Reading a minibinder's interface with YceD

The target is YceD, the large ribosomal RNA subunit accumulation protein, from Thermotogota; the sequence used may be one domain of it.

Target sequence: MSEFILAVDVSKIPDGGTLEIEGDPSLSEIETPTATLPLRAPLSYKIRLSRNKEDFFLFGTVSTVLEYPCARCLESVDLAVSGQVEATYKKPPKRVVEEEIELEDLENVIYYEALTLDLSERVIEAILVEIPIKVLCKEECKGLCPYCGVDLNQVAEHHCEIEASVSPGRLFNALKPFATEDRDTNDNKNDR

Starting binder, three helices in 63 residues: SIFYALYAEMQELAQMAYDGTISEEEILKQLDEIEDFLKKNKDPYYLSLIKKMKAKIEEFLNQ

Computed backbone of the complex, before any changes:
Amino acid sequence: MSEFILAVDVSKIPDGGTLEIEGDPSLSEIETPTATLPLRAPLSYKIRLSRNKEDFFLFGTVSTVLEYPCARCLESVDLAVSGQVEATYKKPPKRVVEEEIELEDLENVIYYEALTLDLSERVIEAILVEIPIKVLCKEECKGLCPYCGVDLNQVAEHHCEIEASVSPGRLFNALKPFATEDRDTNDNKNDR
Amino acid sequence: SIFYALYAEMQELAQMAYDGTISEEEILKQLDEIEDFLKKNKDPYYLSLIKKMKAKIEEFLNQ
């Protein structure tokens, strides 16, 4: 996310006060270890930081539209994503006694040192965790032909010339009613 | 960041759940191991994010 930066100086928030922050910057893409995800809409966020003593509570929403490949036919899909940003910023304890501070009963806590909080990752993370497990261009997507790669959704009836050209000979069909994924001992391939 | 490494692990588990390439029991075991890793490393914020992704995978498995 080299283009998106959101850093906030919270020292100006009075105790008991709230700072509201919103924007909809254009960002070309989100890079992840598994994919580069282009954006088809601004990265829209509306968040607030509420102060209680030295604690800052971050709440908000973030949304965009991603270009995401269909899991079956790889066609680009406009995937609308909306997520919530929630975090509590606390000062680190002066002494950490591990036996007495189990980890975490402290859900959503981030320890901060400087009063300039970088919220950039919080916004991006809220988008990424909302991506569905399965993304399809449509519920009945037929996918691609495994032989020639044609998009089966765009043809009424597909007769694959490549699949047809690999038909067994008539004599051999009688001898191989199981045409297995593995060949028998006549195969030189070392795939067993 | 550690989030992107965790995100990649969760994405792989989600793909395996979708494809059915390993058992439901093994997926749940690996989800618990990722959660335990975050608990041991005292990272409560990313723990909350991973719990969201874990819940999505668990919901899919229960369909």

The site on the target includes a helical stretch bearing Arg122, Glu125, Leu128, Val129 and Glu130, and the loop beyond it with Ile133. It also takes in Thr32 to Thr34 and the region from Glu98 to Ile110. Every structure and binding outcome here is computed, not measured. Each mutant is made from the best design so far and compared with it, and the swapped residues are always the binder's.

1. Tyr7 in helix 1 rests on the target's Thr32 and Leu128, and Phe60 in helix 3 on its Ile133. Is this binder improved by Tyr7Gln/Phe60Met? It appears not; predicted binding worsens greatly, and no reliable bound arrangement emerges. Losing two aromatic rings probably removes too much hydrophobic contact, though their shares cannot be separated.

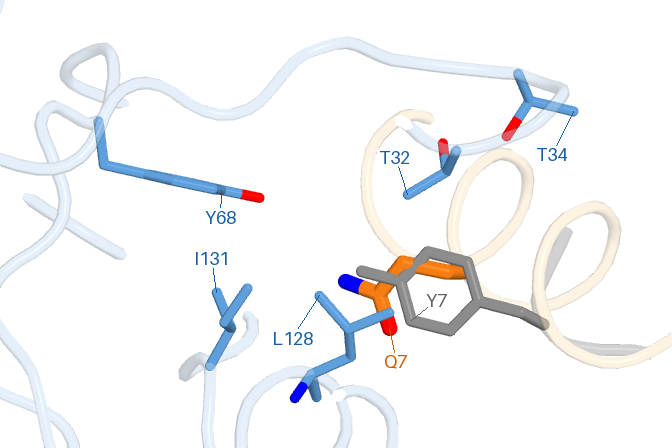
Tyr7Gln near the target's Thr32 and Leu128, with the old side chain gray, the new one orange and target residues blue. These views use one predicted model apiece and draw its polar contacts as dashes; the text goes by what most predictions agree on, which may be fewer bonds.

2. Lys42, in a binder loop, just grazes the target's Leu103. Does Lys42Arg reduce binding? No, predicted binding holds, and the starting design stays. The arginine only brushes the target's Glu98, Ile101 and Leu103, apparently too lightly to matter.

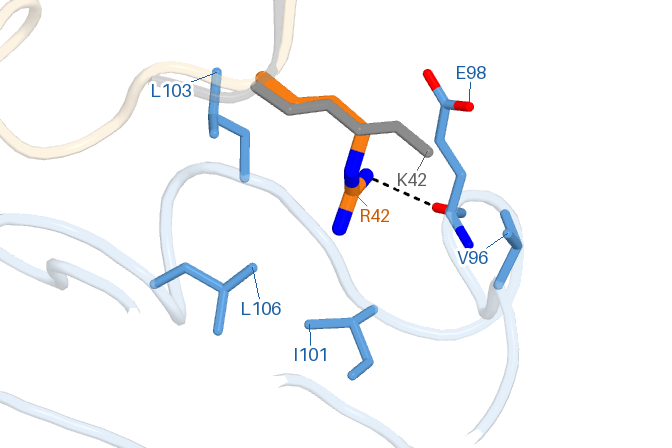
Lys42Arg with the target's Glu98, Ile101 and Leu103.

3. Tyr4 in helix 1 lies against the target's Pro33 and Leu128. Can you say whether Tyr4Ser raises binding? It doesn't; the prediction is lower. Serine keeps only Pro33, and the binder's Phe3 lets go of the target's Leu128 and Val129. In this design the ring may help seat its neighbors.

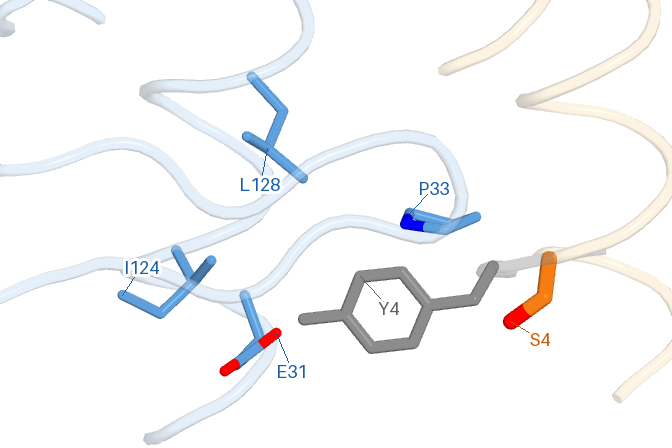
Tyr4Ser with the target's Pro33 and Leu128.

4. Again Tyr4 covers the target's Pro33 and Leu128, and Phe60 its Ile133. True or false: Tyr4Val/Phe60Ser would favor binding? False; it is predicted to disfavor it strongly. Valine reaches the target's Thr32 and Leu128, but Ser60 finds no lasting partner. New contacts along helix 1 apparently cannot make up for two lost rings.

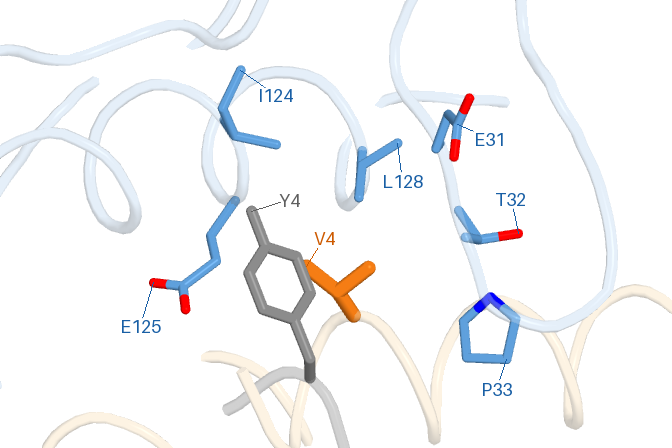
Tyr4Val with the target's Thr32, Pro33 and Leu128.

5. Tyr7 leans on the target's Thr32 and Leu128. Is Tyr7Glu worth making? Probably not; binding is predicted to fall steeply, and the binder cannot be placed with confidence. This single swap shows that position 7 matters, likely because a carboxylate is a poor substitute for a ring against leucine.

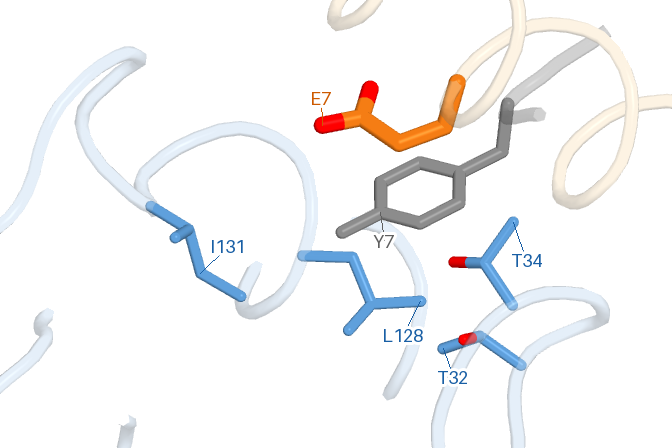
Tyr7Glu with the target's Thr32 and Leu128.

6. Tyr18 in helix 1 touches the target's Ala71 and Lys134. Tyr45 in helix 3 nestles among the target's Ala87, Asn108, Ile110 and Arg122, hydrogen bonding to Arg122 and Glu125. Is the binder improved by Tyr18Asp/Tyr45Trp? It appears not; predicted binding is far weaker, with no dependable pose. Tryptophan is bulkier and lacks the hydroxyl, but the loss of Tyr18 could also be responsible.

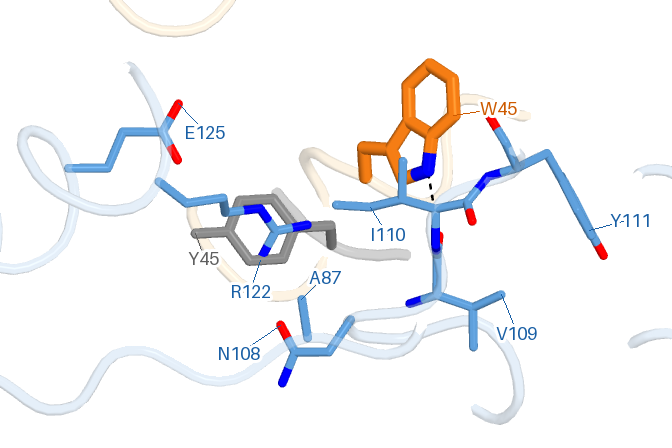
Tyr45Trp with the target's Ala87, Asn108, Ile110, Arg122 and Glu125.

7. Lys39 in helix 2 skims the target's Leu103, Tyr45 bonds to its Arg122 and Glu125, and Lys56 in helix 3 forms a salt bridge with its Glu130. Does Lys39Arg/Tyr45Met/Lys56Leu reduce binding? Yes, sharply in the prediction, which settles on no clear pose. Methionine and leucine cannot reproduce those polar links, a plausible combined cause.

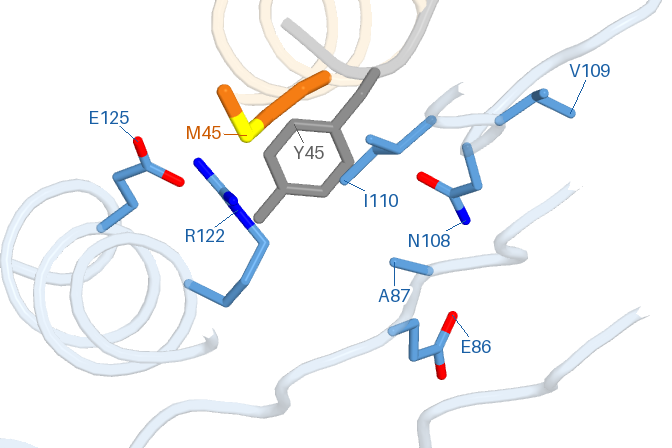
Tyr45Met, laid onto the earlier design's pose, with the target's Ile110, Arg122 and Glu125.

8. Ala14 in helix 1 sits against the target's Ile133, and Tyr45 offers its hydroxyl to the target's Arg122 and Glu125. Would you say Ala14Leu/Tyr45Phe raises binding? It doesn't; computed binding drops a long way, and the placement is uncertain. The missing hydroxyl may be to blame, or leucine may crowd Ile133.

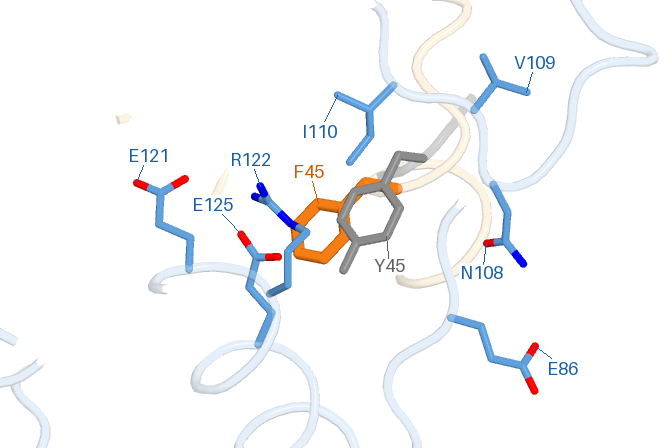
Tyr45Phe, laid onto the earlier design's pose, with the target's Asn108, Arg122 and Glu125.

9. Pro44, early in helix 3, presses on the target's Leu106 and Val109. True or false: Pro44Gly would favor binding? True, as predicted, and this becomes the best design so far. Glycine only grazes the target's Leu106, Asn108 and Val109, while the binder's Lys42 now meets Leu106. Removing the rigid ring may let the backbone settle more comfortably.

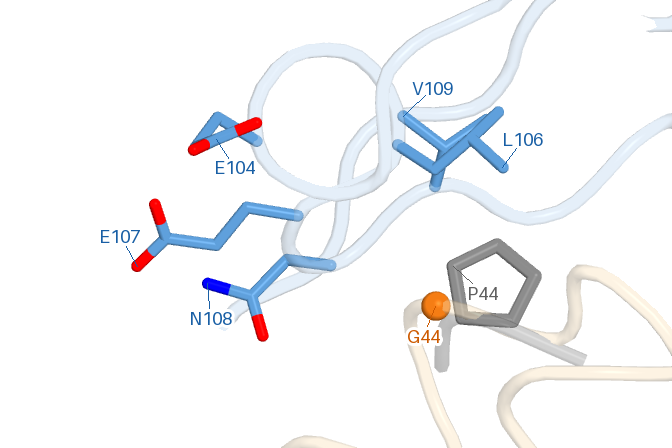
Pro44Gly with the target's Leu106, Asn108 and Val109.

10. Ser48 in helix 3 hydrogen bonds to the target's Asn108. Is Ser48Phe worth it? Probably not; a fall in binding is predicted. The ring lies on the target's Glu86 and Asn108 but cannot keep that bond, and the binder's Tyr46 loses its bond to the target's Glu125. This polar patch seems a poor home for a large hydrophobic group.

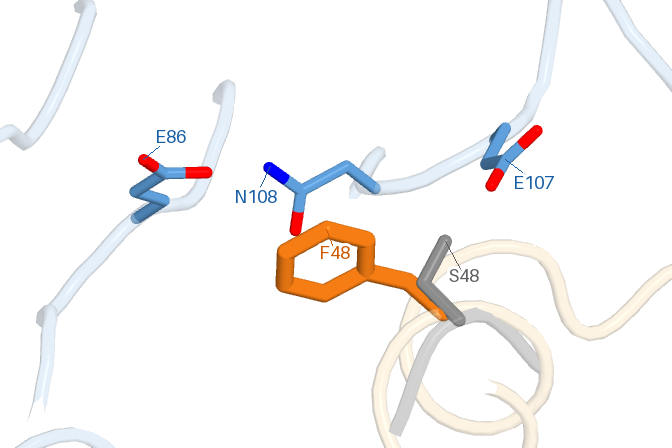
Ser48Phe with the target's Glu86 and Asn108.

11. Tyr7 contacts the target's Thr32 and Leu128, Ala14 its Ile133, and Ser48 its Asn108. Is the binder improved by Tyr7Asn/Ala14Glu/Ser48Ala? It appears not; modelled binding worsens. Asn7 hardly reaches the target, Glu14 stays on Ile133, and Ala48 touches Asn108 without a hydrogen bond. The lost ring is a suspect, given Tyr7Glu, but all three swaps may contribute.

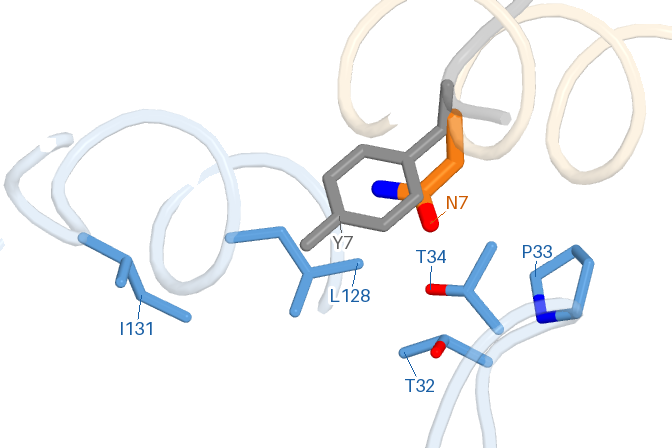
Tyr7Asn with the target's Thr32, Pro33 and Leu128.

12. Gln11 in helix 1 rests on the target's Thr34. Does Gln11Met reduce binding? No, it is expected to hold, and the best design so far is unchanged. Methionine only brushes the target's Thr34 and Tyr68, suggesting an edge position with little to gain or lose.

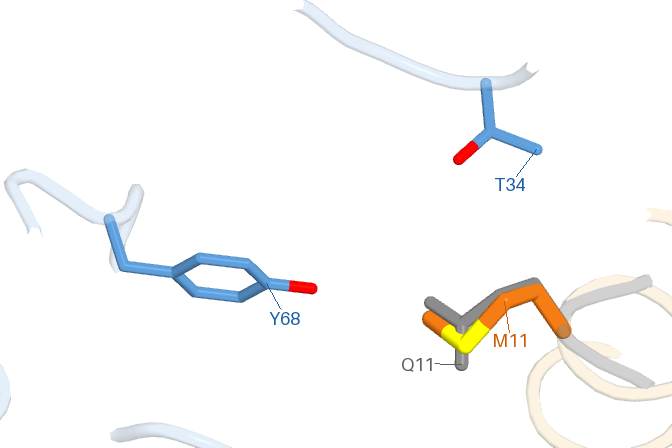
Gln11Met with the target's Thr34 and Tyr68.

13. Tyr4 now touches the target's Thr32 and Pro33, and Lys56 its Glu130 and Ile133. Can you say whether Tyr4Arg/Lys56Glu raises binding? It doesn't; the prediction is much lower, and the binder shifts. Arg4 keeps only Pro33, Glu56 moves to the target's Pro132 and Ile133, and the binder's Tyr45 leaves the target's Ala87 and Ile110. Repulsion between Glu56 and the target's Glu130 could drive the shift, though neither swap is isolated.

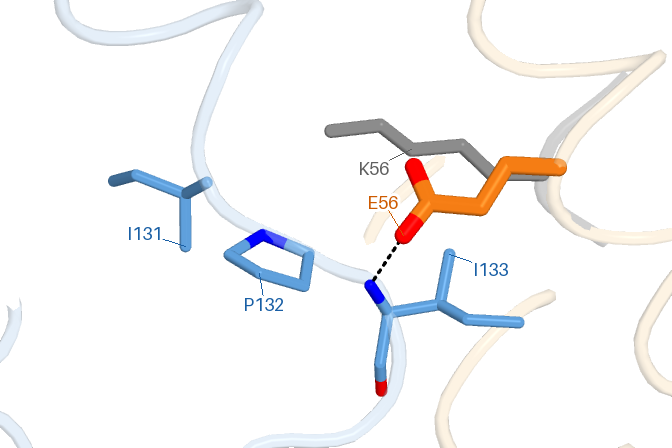
Lys56Glu, with the old binder laid onto the new pose, beside the target's Ile131, Pro132 and Ile133.

14. Ala14 meets the target's Ile133, and Gly20, in a loop, has no regular partner. Lys42 now bonds to the backbone of the target's Ile101 and rests on its Leu106. True or false: Ala14Gly/Gly20Lys/Lys42Arg would favor binding? True, by prediction, and all three swaps are carried forward. Gly14 hardly touches Ile133 and Lys20 stays clear, while Arg42 bonds to the backbones of the target's Glu98 and Ile101. Arginine's extra hydrogen bond donors may help, but this swap was neutral on its own earlier, so any benefit may depend on Gly44 or the accompanying swaps.

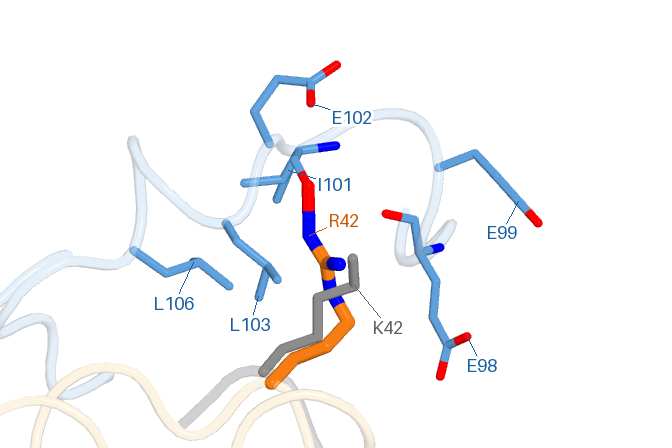
Lys42Arg with the target's Glu98, Ile101 and Leu106.

15. Tyr4 is down to one partner, the target's Pro33, and Lys51 in helix 3 has none that lasts. Is Tyr4Ala/Lys51Arg worth it? Not for binding; no change is expected, and neither swap is kept. Alanine still touches Pro33, as the binder's Tyr7 now does, and Arg51 stays free. Unlike in the starting design, Tyr4 may have had little left to contribute.

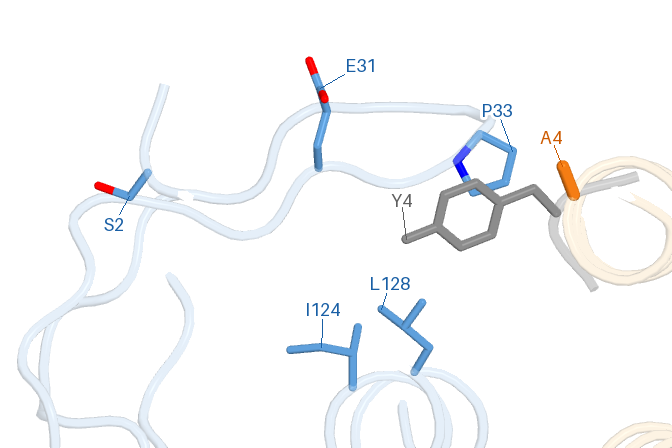
Tyr4Ala with the target's Pro33 and Leu128.

16. Tyr4 touches the target's Pro33, while Tyr46 in helix 3 hydrogen bonds to its Arg122 and Glu125. Is the binder improved by Tyr4Trp/Tyr46Asn? It appears so; predicted binding rises, and both swaps are kept. Tryptophan spans the target's Thr32, Pro33 and Leu128, while Asn46 makes no lasting contact. The broader ring is a likely source of the gain, though the pair is not separated, and Tyr46's bonds seem dispensable here.

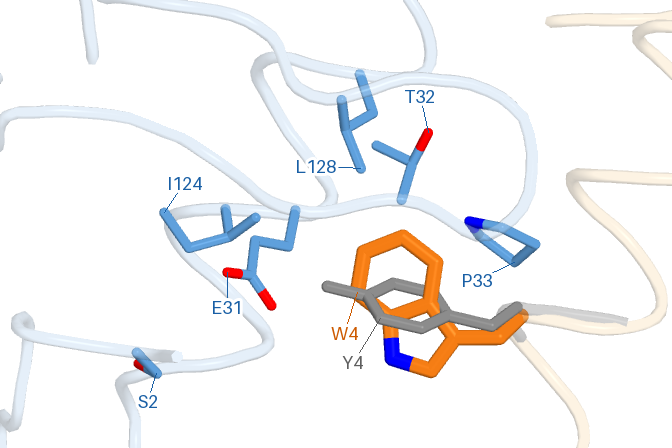
Tyr4Trp with the target's Thr32, Pro33 and Leu128.

17. Phe3 in helix 1 lies on the target's Glu125 and Leu128, and Tyr7 on its Thr32 and Leu128. Does Phe3Gly/Tyr7Phe reduce binding? Yes, the predicted loss is large. Gly3 loses touch, Phe7 keeps only Leu128, and the binder's Tyr45 drops its bond to the target's Arg122. Thinning the aromatic cluster probably unsettles the wider interface.

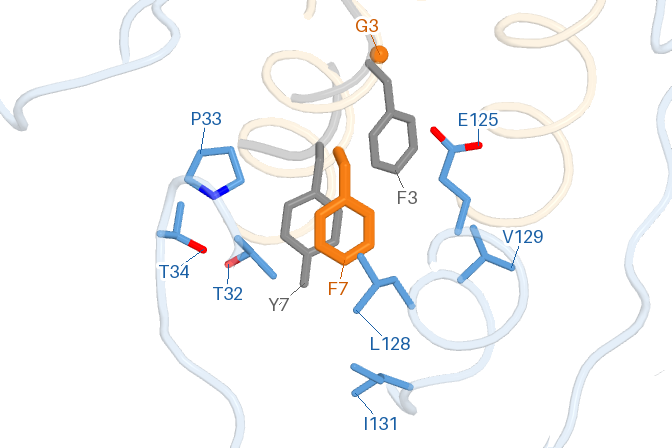
Phe3Gly/Tyr7Phe with the target's Thr32, Glu125 and Leu128.

The best design overall is mutant 16, which carries Tyr4Trp/Ala14Gly/Gly20Lys/Lys42Arg/Pro44Gly/Tyr46Asn. It is predicted to bind far better than the start, with a confidently modelled interface.

Final sequence: SIFWALYAEMQELGQMAYDKTISEEEILKQLDEIEDFLKKNRDGYNLSLIKKMKAKIEEFLNQ

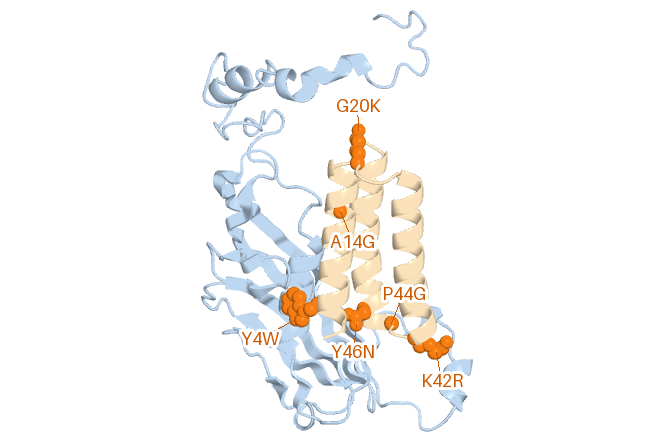
The final complex, with the target pale blue, the binder pale orange and side chains that differ from the start as orange spheres.

The predictions favor aromatic binder residues at positions 3, 4 and 7 around the target's Leu128, Thr32 and Pro33, with Tyr7 the best supported and position 4 more forgiving. They favor keeping Tyr45 bonded to the target's Arg122 and Glu125, Lys56 beside its Glu130 and Phe60 on its Ile133, although these three were changed only alongside other swaps. Near the target's Asn108 they prefer small residues, Gly44 and a hydrogen-bonding Ser48, with Arg42 reaching the target's backbone nearby. They argue against acidic or small polar residues at position 7, a bulky ring at 48, and probably added bulk at 14 or a negative charge at 56.